Scientist: Our starting design is an 81-residue minibinder against the bacterial ATP-dependent Clp protease proteolytic subunit.

Target: MSYVPIVIEPTSRGERAYDIYSRLLKERIIFVCSTVEDHMANLIVAQLLFLEAENPKKDIYIYINSPEEL

Starting design: SEYLMKVRVQISEDESVALDIYKEDGKKNAFVRITRGDKTVEFNVPVDDPEELIRELRANGIPAAVILIFVQLLSLFAVKR

How does it sit?

Colleague: Its first strand pairs with target strand residues I60 to I64, while its second helix lies across a largely hydrophobic surface spanning target V36 to L49. Every structure and binding outcome here is computed, with nothing measured.

Scientist: Binder Q72, in that helix, grazes target D38, A41, N42 and V45. Does Q72->K make the association less stable?

Colleague: No, it is predicted to become more stable. Lysine forms a salt bridge with D38, hydrogen-bonds to N42 and rests against A41, N42 and V45. The charge pairing probably helps. This becomes the template, the best design so far, on which further substitutions are made.

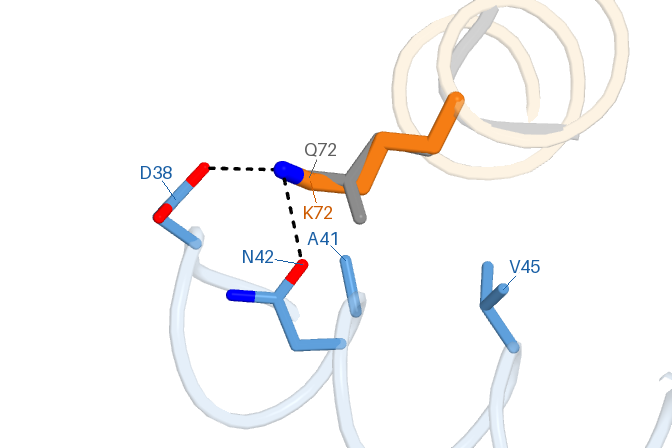
Q72->K near target D38, A41, N42 and V45, with the old side chain gray, the new orange and target residues blue. In every panel, a dashed line is a polar contact in that particular model; the text counts only contacts that most of the models share.

Scientist: Binder K6 pairs with target D59, and binder L73 contacts target V45 and L48. What is the expected effect of K6->R with L73->E?

Colleague: They are expected to diminish binding greatly, and no reliable placement emerges. Burying a charge among hydrophobic residues is the likelier cause, though neither substitution is isolated.

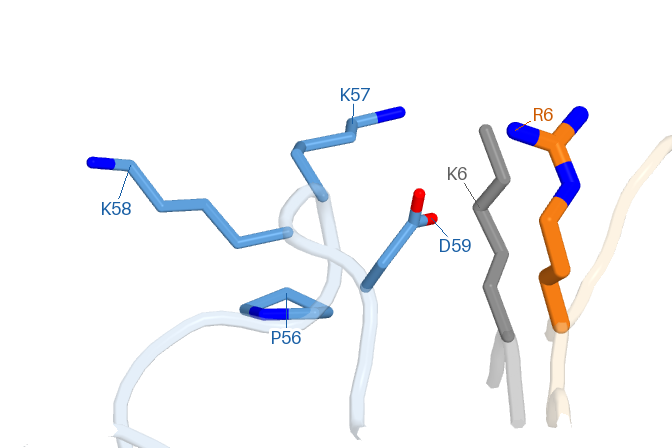
K6->R near target K57 and D59.

Scientist: Binder Y3 brushes target P56, while binder R8 salt-bridges target D59 and leans on Y61. What happens with Y3->H and R8->T?

Colleague: Binding probably deteriorates. Histidine still brushes P56. Threonine keeps the backbone pairing and Y61 contact but loses D59, which may explain the decline.

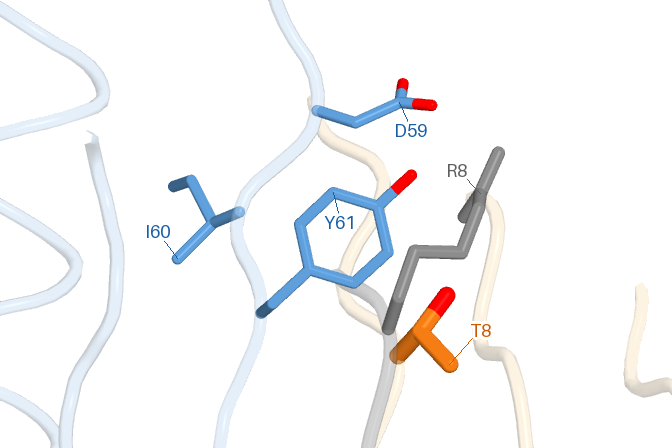
R8->T near target D59, I60 and Y61.

Scientist: Binder V9 touches target I62 and I64; binder Q10 bonds to their backbone and touches Y63. Would V9->I with Q10->E hurt?

Colleague: Yes, they're predicted to hurt. The same contacts persist, so they don't explain the loss.

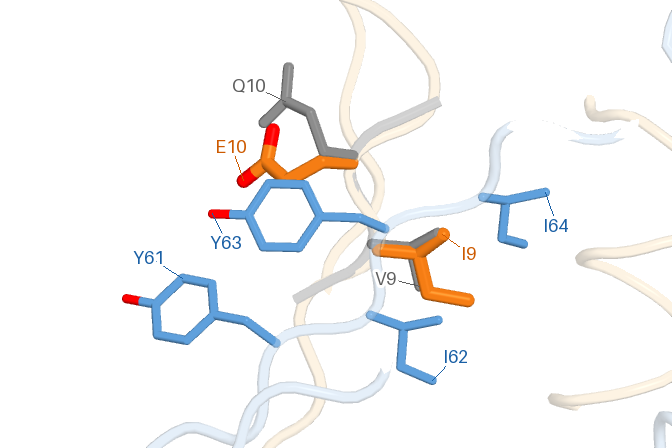
V9->I and Q10->E near target Y61 to I64.

Scientist: Binder R8 and K72 pair with target D59 and D38, respectively. Does R8->H with K72->V sacrifice binding strength?

Colleague: Yes, predicted strength falls sharply, leaving no dependable arrangement. Neither replacement offers a long, reliably positive side chain, so both salt bridges are probably lost.

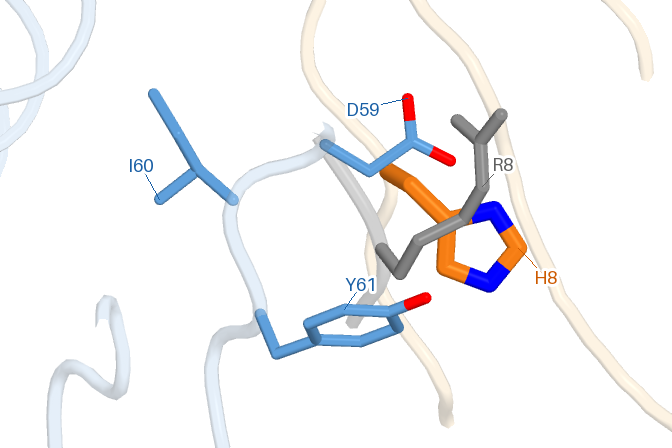
R8->H near target D59, I60 and Y61.

Scientist: Binder K6 contacts target K57 and D59, and binder I69 nestles against target V36 and I44. What's the likely effect of K6->S with I69->T?

Colleague: Likely a large loss in binding, with the binder's position uncertain. Serine cannot form a salt bridge, and threonine brings polarity to a hydrophobic patch; either could matter.

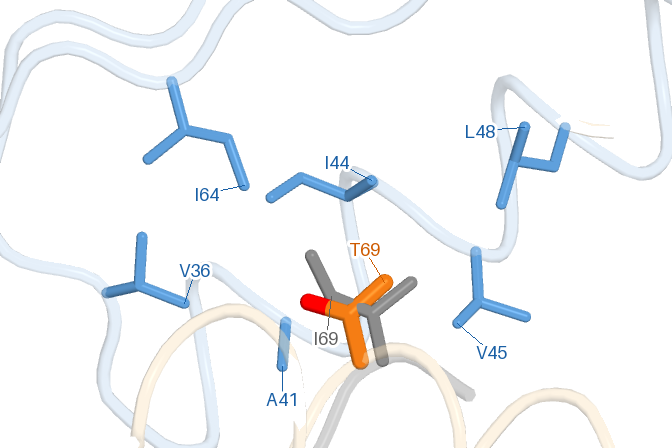
I69->T near target V36 and I44.

Scientist: Binder A64 has no consistent target contact. Does A64->P destabilize the association?

Colleague: No, modelled stability is about the same. Proline reaches target L70 and may be tolerated because it sits early in the helix. The template keeps alanine.

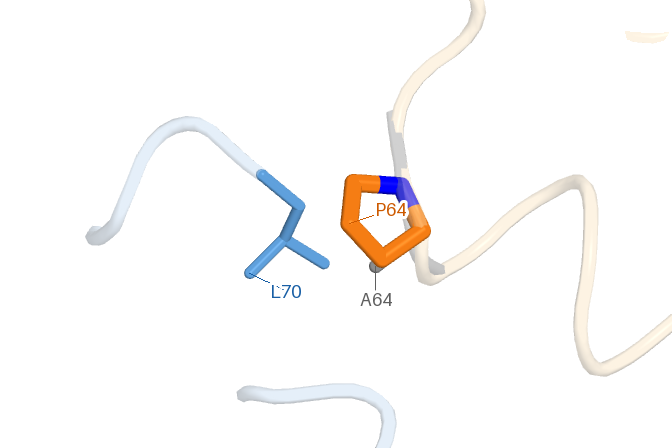
A64->P near target L70.

Scientist: Binder M5 lies against target L48, L49 and E52, and binder K72 bridges to target D38. What should we expect from M5->L with K72->A?

Colleague: Binding is expected to diminish severely, and no trustworthy complex emerges. Alanine cannot supply lysine's polar interactions, and branched leucine may fit less well than flexible methionine.

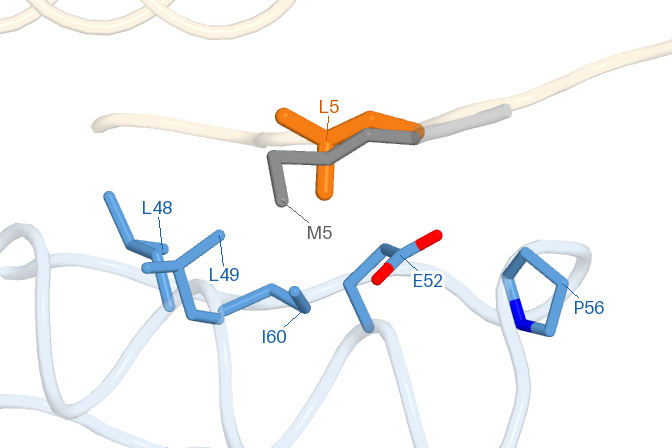
M5->L near target L48, L49 and E52.

Scientist: Binder I11 skims target I64, while binder I69 contacts target V36 and I44. What happens when the binder carries I11->L and I69->S?

Colleague: Binding probably deteriorates badly, with no clear docking position. A small polar residue at binder position 69 is again suspect, although again it comes with another substitution.

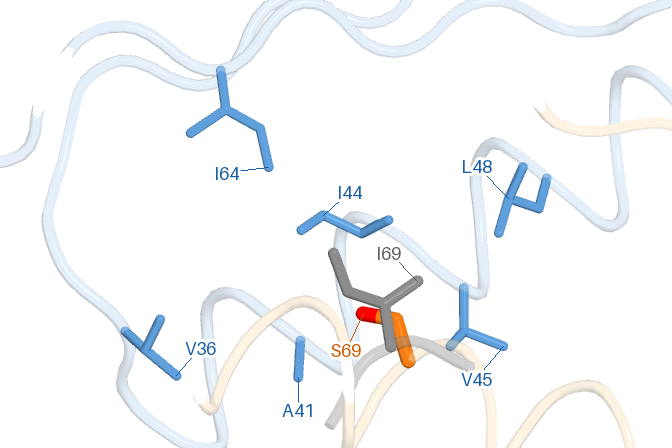
I69->S near target V36 and I44.

Scientist: Binder R8 contacts target D59 and Y61. Would R8->K hurt how the binder sticks?

Colleague: Yes, it's predicted to hurt. Lysine retains the backbone bonds and Y61 contact but loses the D59 salt bridge. Charge alone seems insufficient; arginine's reach and broad hydrogen-bonding tip probably matter.

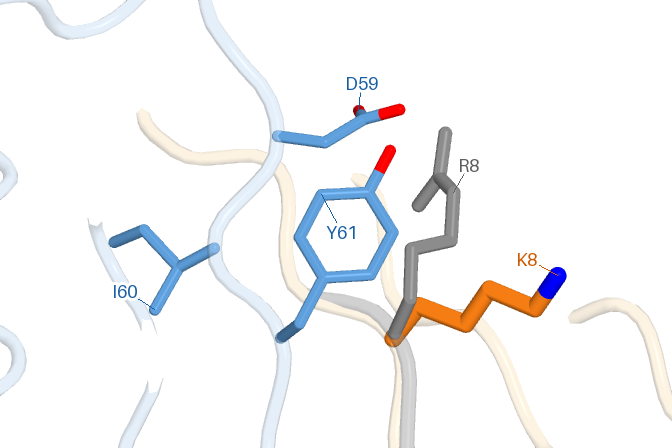
R8->K near target D59, I60 and Y61.

Scientist: Binder I69 touches target V36 and I44, and binder K72 bonds with target D38 and N42. Does I69->L with K72->E sacrifice strength?

Colleague: Yes, a great deal of predicted strength. Leucine keeps only I44, while glutamate merely grazes target A41, N42 and V45. Repulsion from D38 may compound the poorer packing.

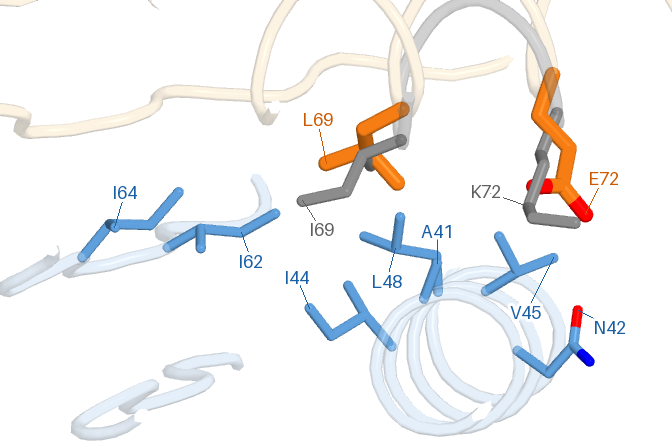
I69->L and K72->E near target A41, N42, I44 and V45.

Scientist: Binder R8 pairs with target D59, and binder L76 rests on target L49. What's the likely effect of R8->N with L76->E?

Colleague: Likely no real change, so the template stays. Asparagine hydrogen-bonds to D59 and the backbone of target I60, perhaps compensating for the salt bridge. Glutamate still touches L49. Elsewhere, the binder's strand gains contacts while its helix loses packing against target V45.

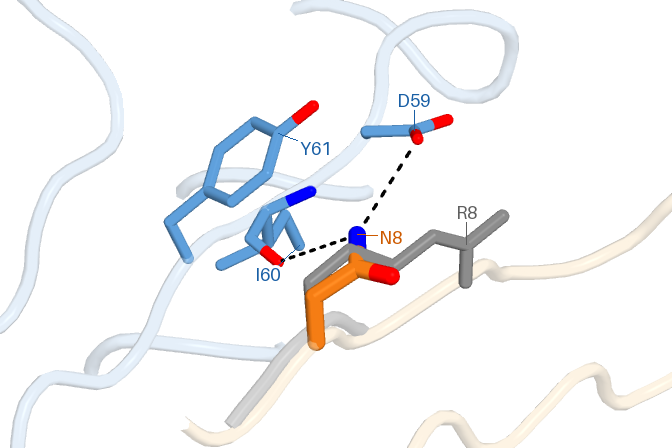
R8->N near target D59, I60 and Y61.

Scientist: Binder K72 engages target D38, A41, N42 and V45. Does K72->T make the association less stable?

Colleague: Yes, computed stability drops. Threonine retains only V45 and is probably too short to reach the polar partners.

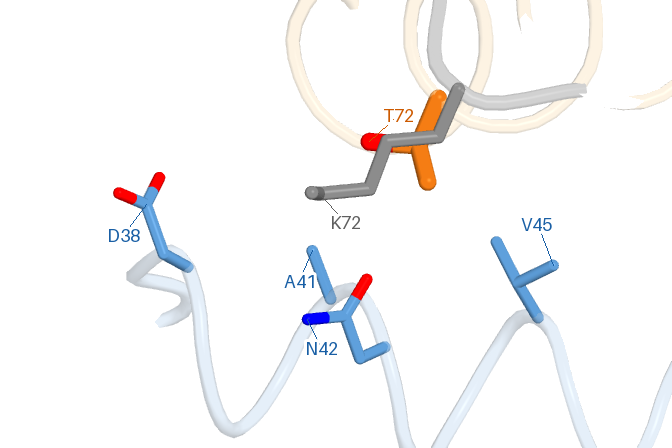
K72->T near target D38, A41, N42 and V45.

Scientist: Binder A65 sits against target V36, and binder K72 pairs with target D38. What is the expected effect of A65->W with K72->L?

Colleague: They are expected to diminish binding drastically, without a credible bound structure. Tryptophan may crowd V36, and leucine cannot pair with D38; their contributions can't be separated.

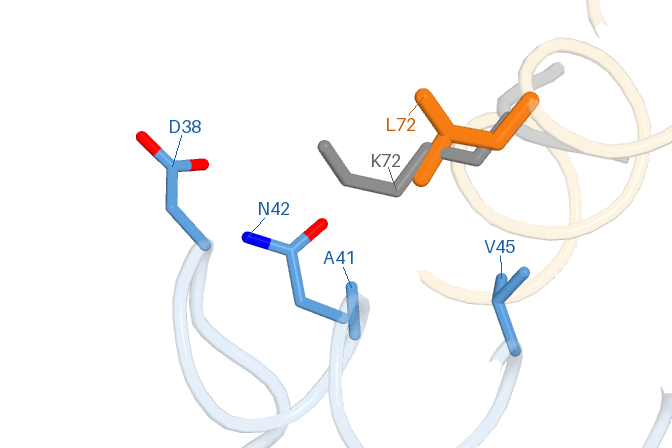
K72->L near target D38, A41, N42 and V45.

Scientist: Binder L4 lightly touches target E52 and P56, while binder S75 has no lasting contact. What happens with L4->K and S75->R?

Colleague: Binding probably improves, and this becomes the template. The contacts are unchanged and offer no explanation, though added positive charge might suit this acidic target.

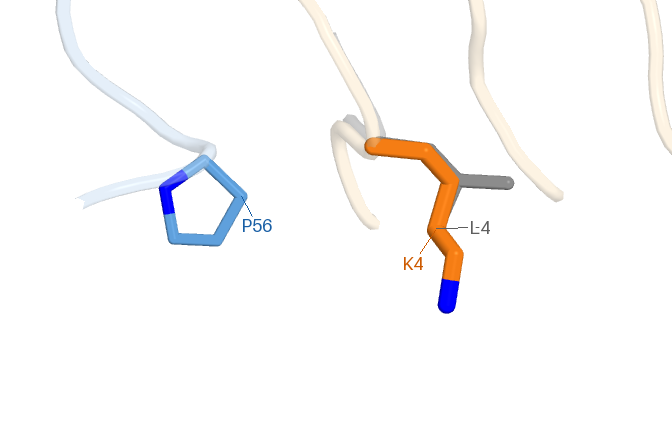
L4->K near target P56.

Scientist: Binder Y3 grazes target P56, and K80, in a binder loop, salt-bridges target E52. Would Y3->T with K80->R hurt?

Colleague: No, they're predicted to help, and both join the template. Threonine settles against target K57, and arginine keeps the E52 bridge. Either the new packing or a better-shaped charge pair could be responsible.

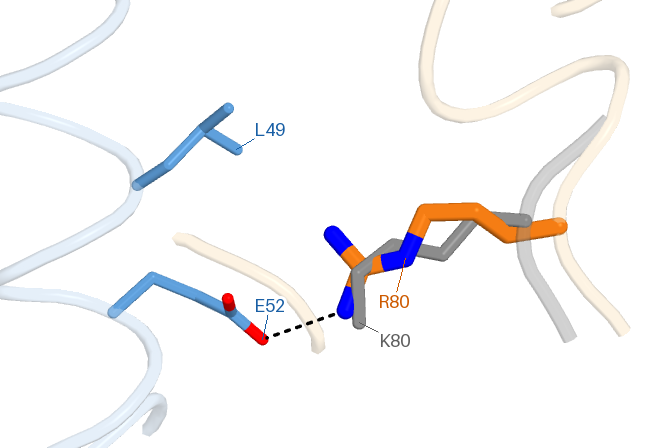
K80->R near target L49 and E52.

Scientist: Binder K72 still bonds with target D38 and N42. Does the reversal K72->Q sacrifice strength?

Colleague: Yes, predicted strength falls. Glutamine only brushes those residues, suggesting that lysine's interactions still matter in this template.

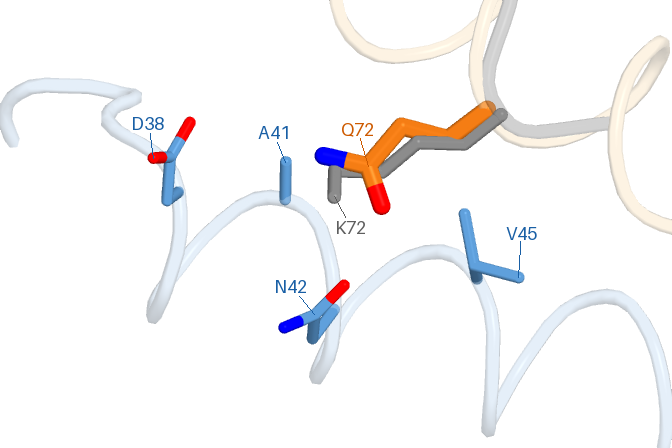
K72->Q near target D38, A41, N42 and V45.

Scientist: Binder L76 leans on target L49. What's the likely effect of L76->V?

Colleague: Likely no real change. Valine also reaches L49, so a smaller side chain seems sufficient. The template keeps leucine.

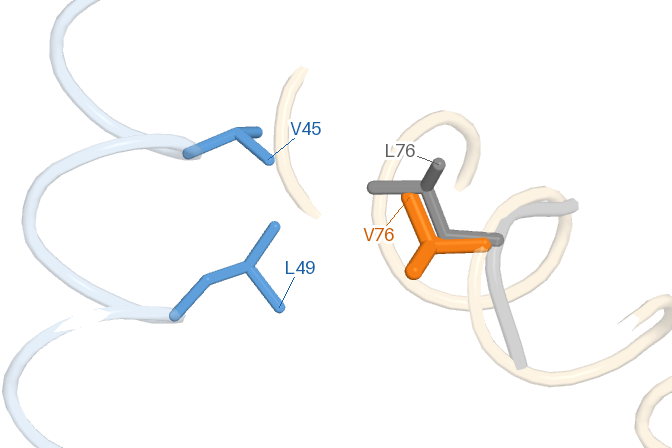
L76->V near target V45 and L49.

Scientist: Binder K4 skims target E52 and P56, and binder L76 contacts target L49. Does K4->L with L76->V destabilize the association?

Colleague: No, predicted stability is about the same, and the template stands. Both positions keep their contacts. Since L76->V alone is neutral, K4 looks dispensable, hinting that S75->R supplies their earlier shared gain.

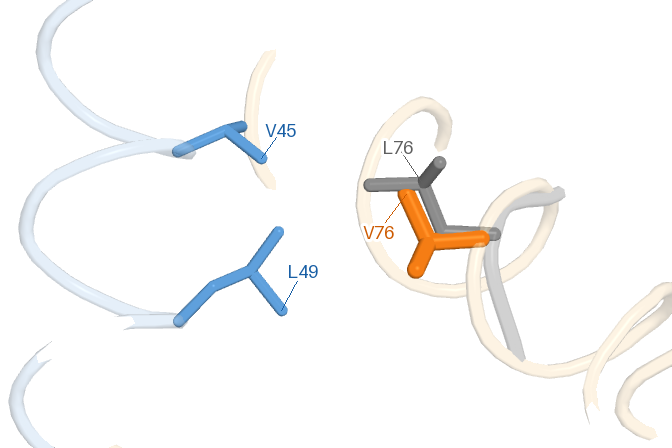
L76->V beside target V45 and L49.

Scientist: Which design is best overall?

Colleague: The one carrying Y3->T, L4->K, Q72->K, S75->R and K80->R. It is predicted to bind far better than the start, with a confidently modelled interface.

Final design: SETKMKVRVQISEDESVALDIYKEDGKKNAFVRITRGDKTVEFNVPVDDPEELIRELRANGIPAAVILIFVKLLRLFAVRR

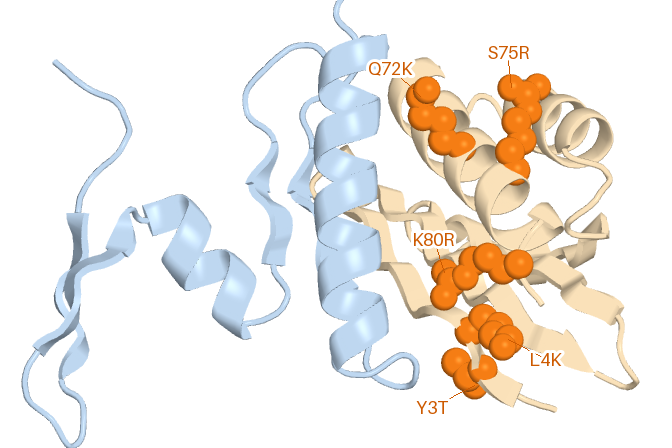
The final complex, with the target pale blue, the binder pale orange and side chains differing from the start as orange spheres.

Scientist: What does this target want from a binder?

Colleague: The predictions favor a paired strand and hydrophobic packing, bordered by positive charges. Binder K6, R8 and Q10 supply backbone bonds to target I60, I62 and I64. Binder M5, V7, V9, A65, I69 and L73 cover the hydrophobic surface.

The clearest preferences are lysine at binder position 72, facing target D38 and N42, and a side chain at position 8 that bonds to target D59: arginine, or possibly asparagine. Binder K6 and R80 add salt bridges to target D59 and E52, respectively, while binder positions 4, 64 and 76 appear tolerant.

The predictions disfavor neutral or acidic replacements for binder K72, and losing position 8's link to D59. Less certainly, because those substitutions come in pairs, they also argue against polar residues at binder positions 69 and 73 and bulk at 65.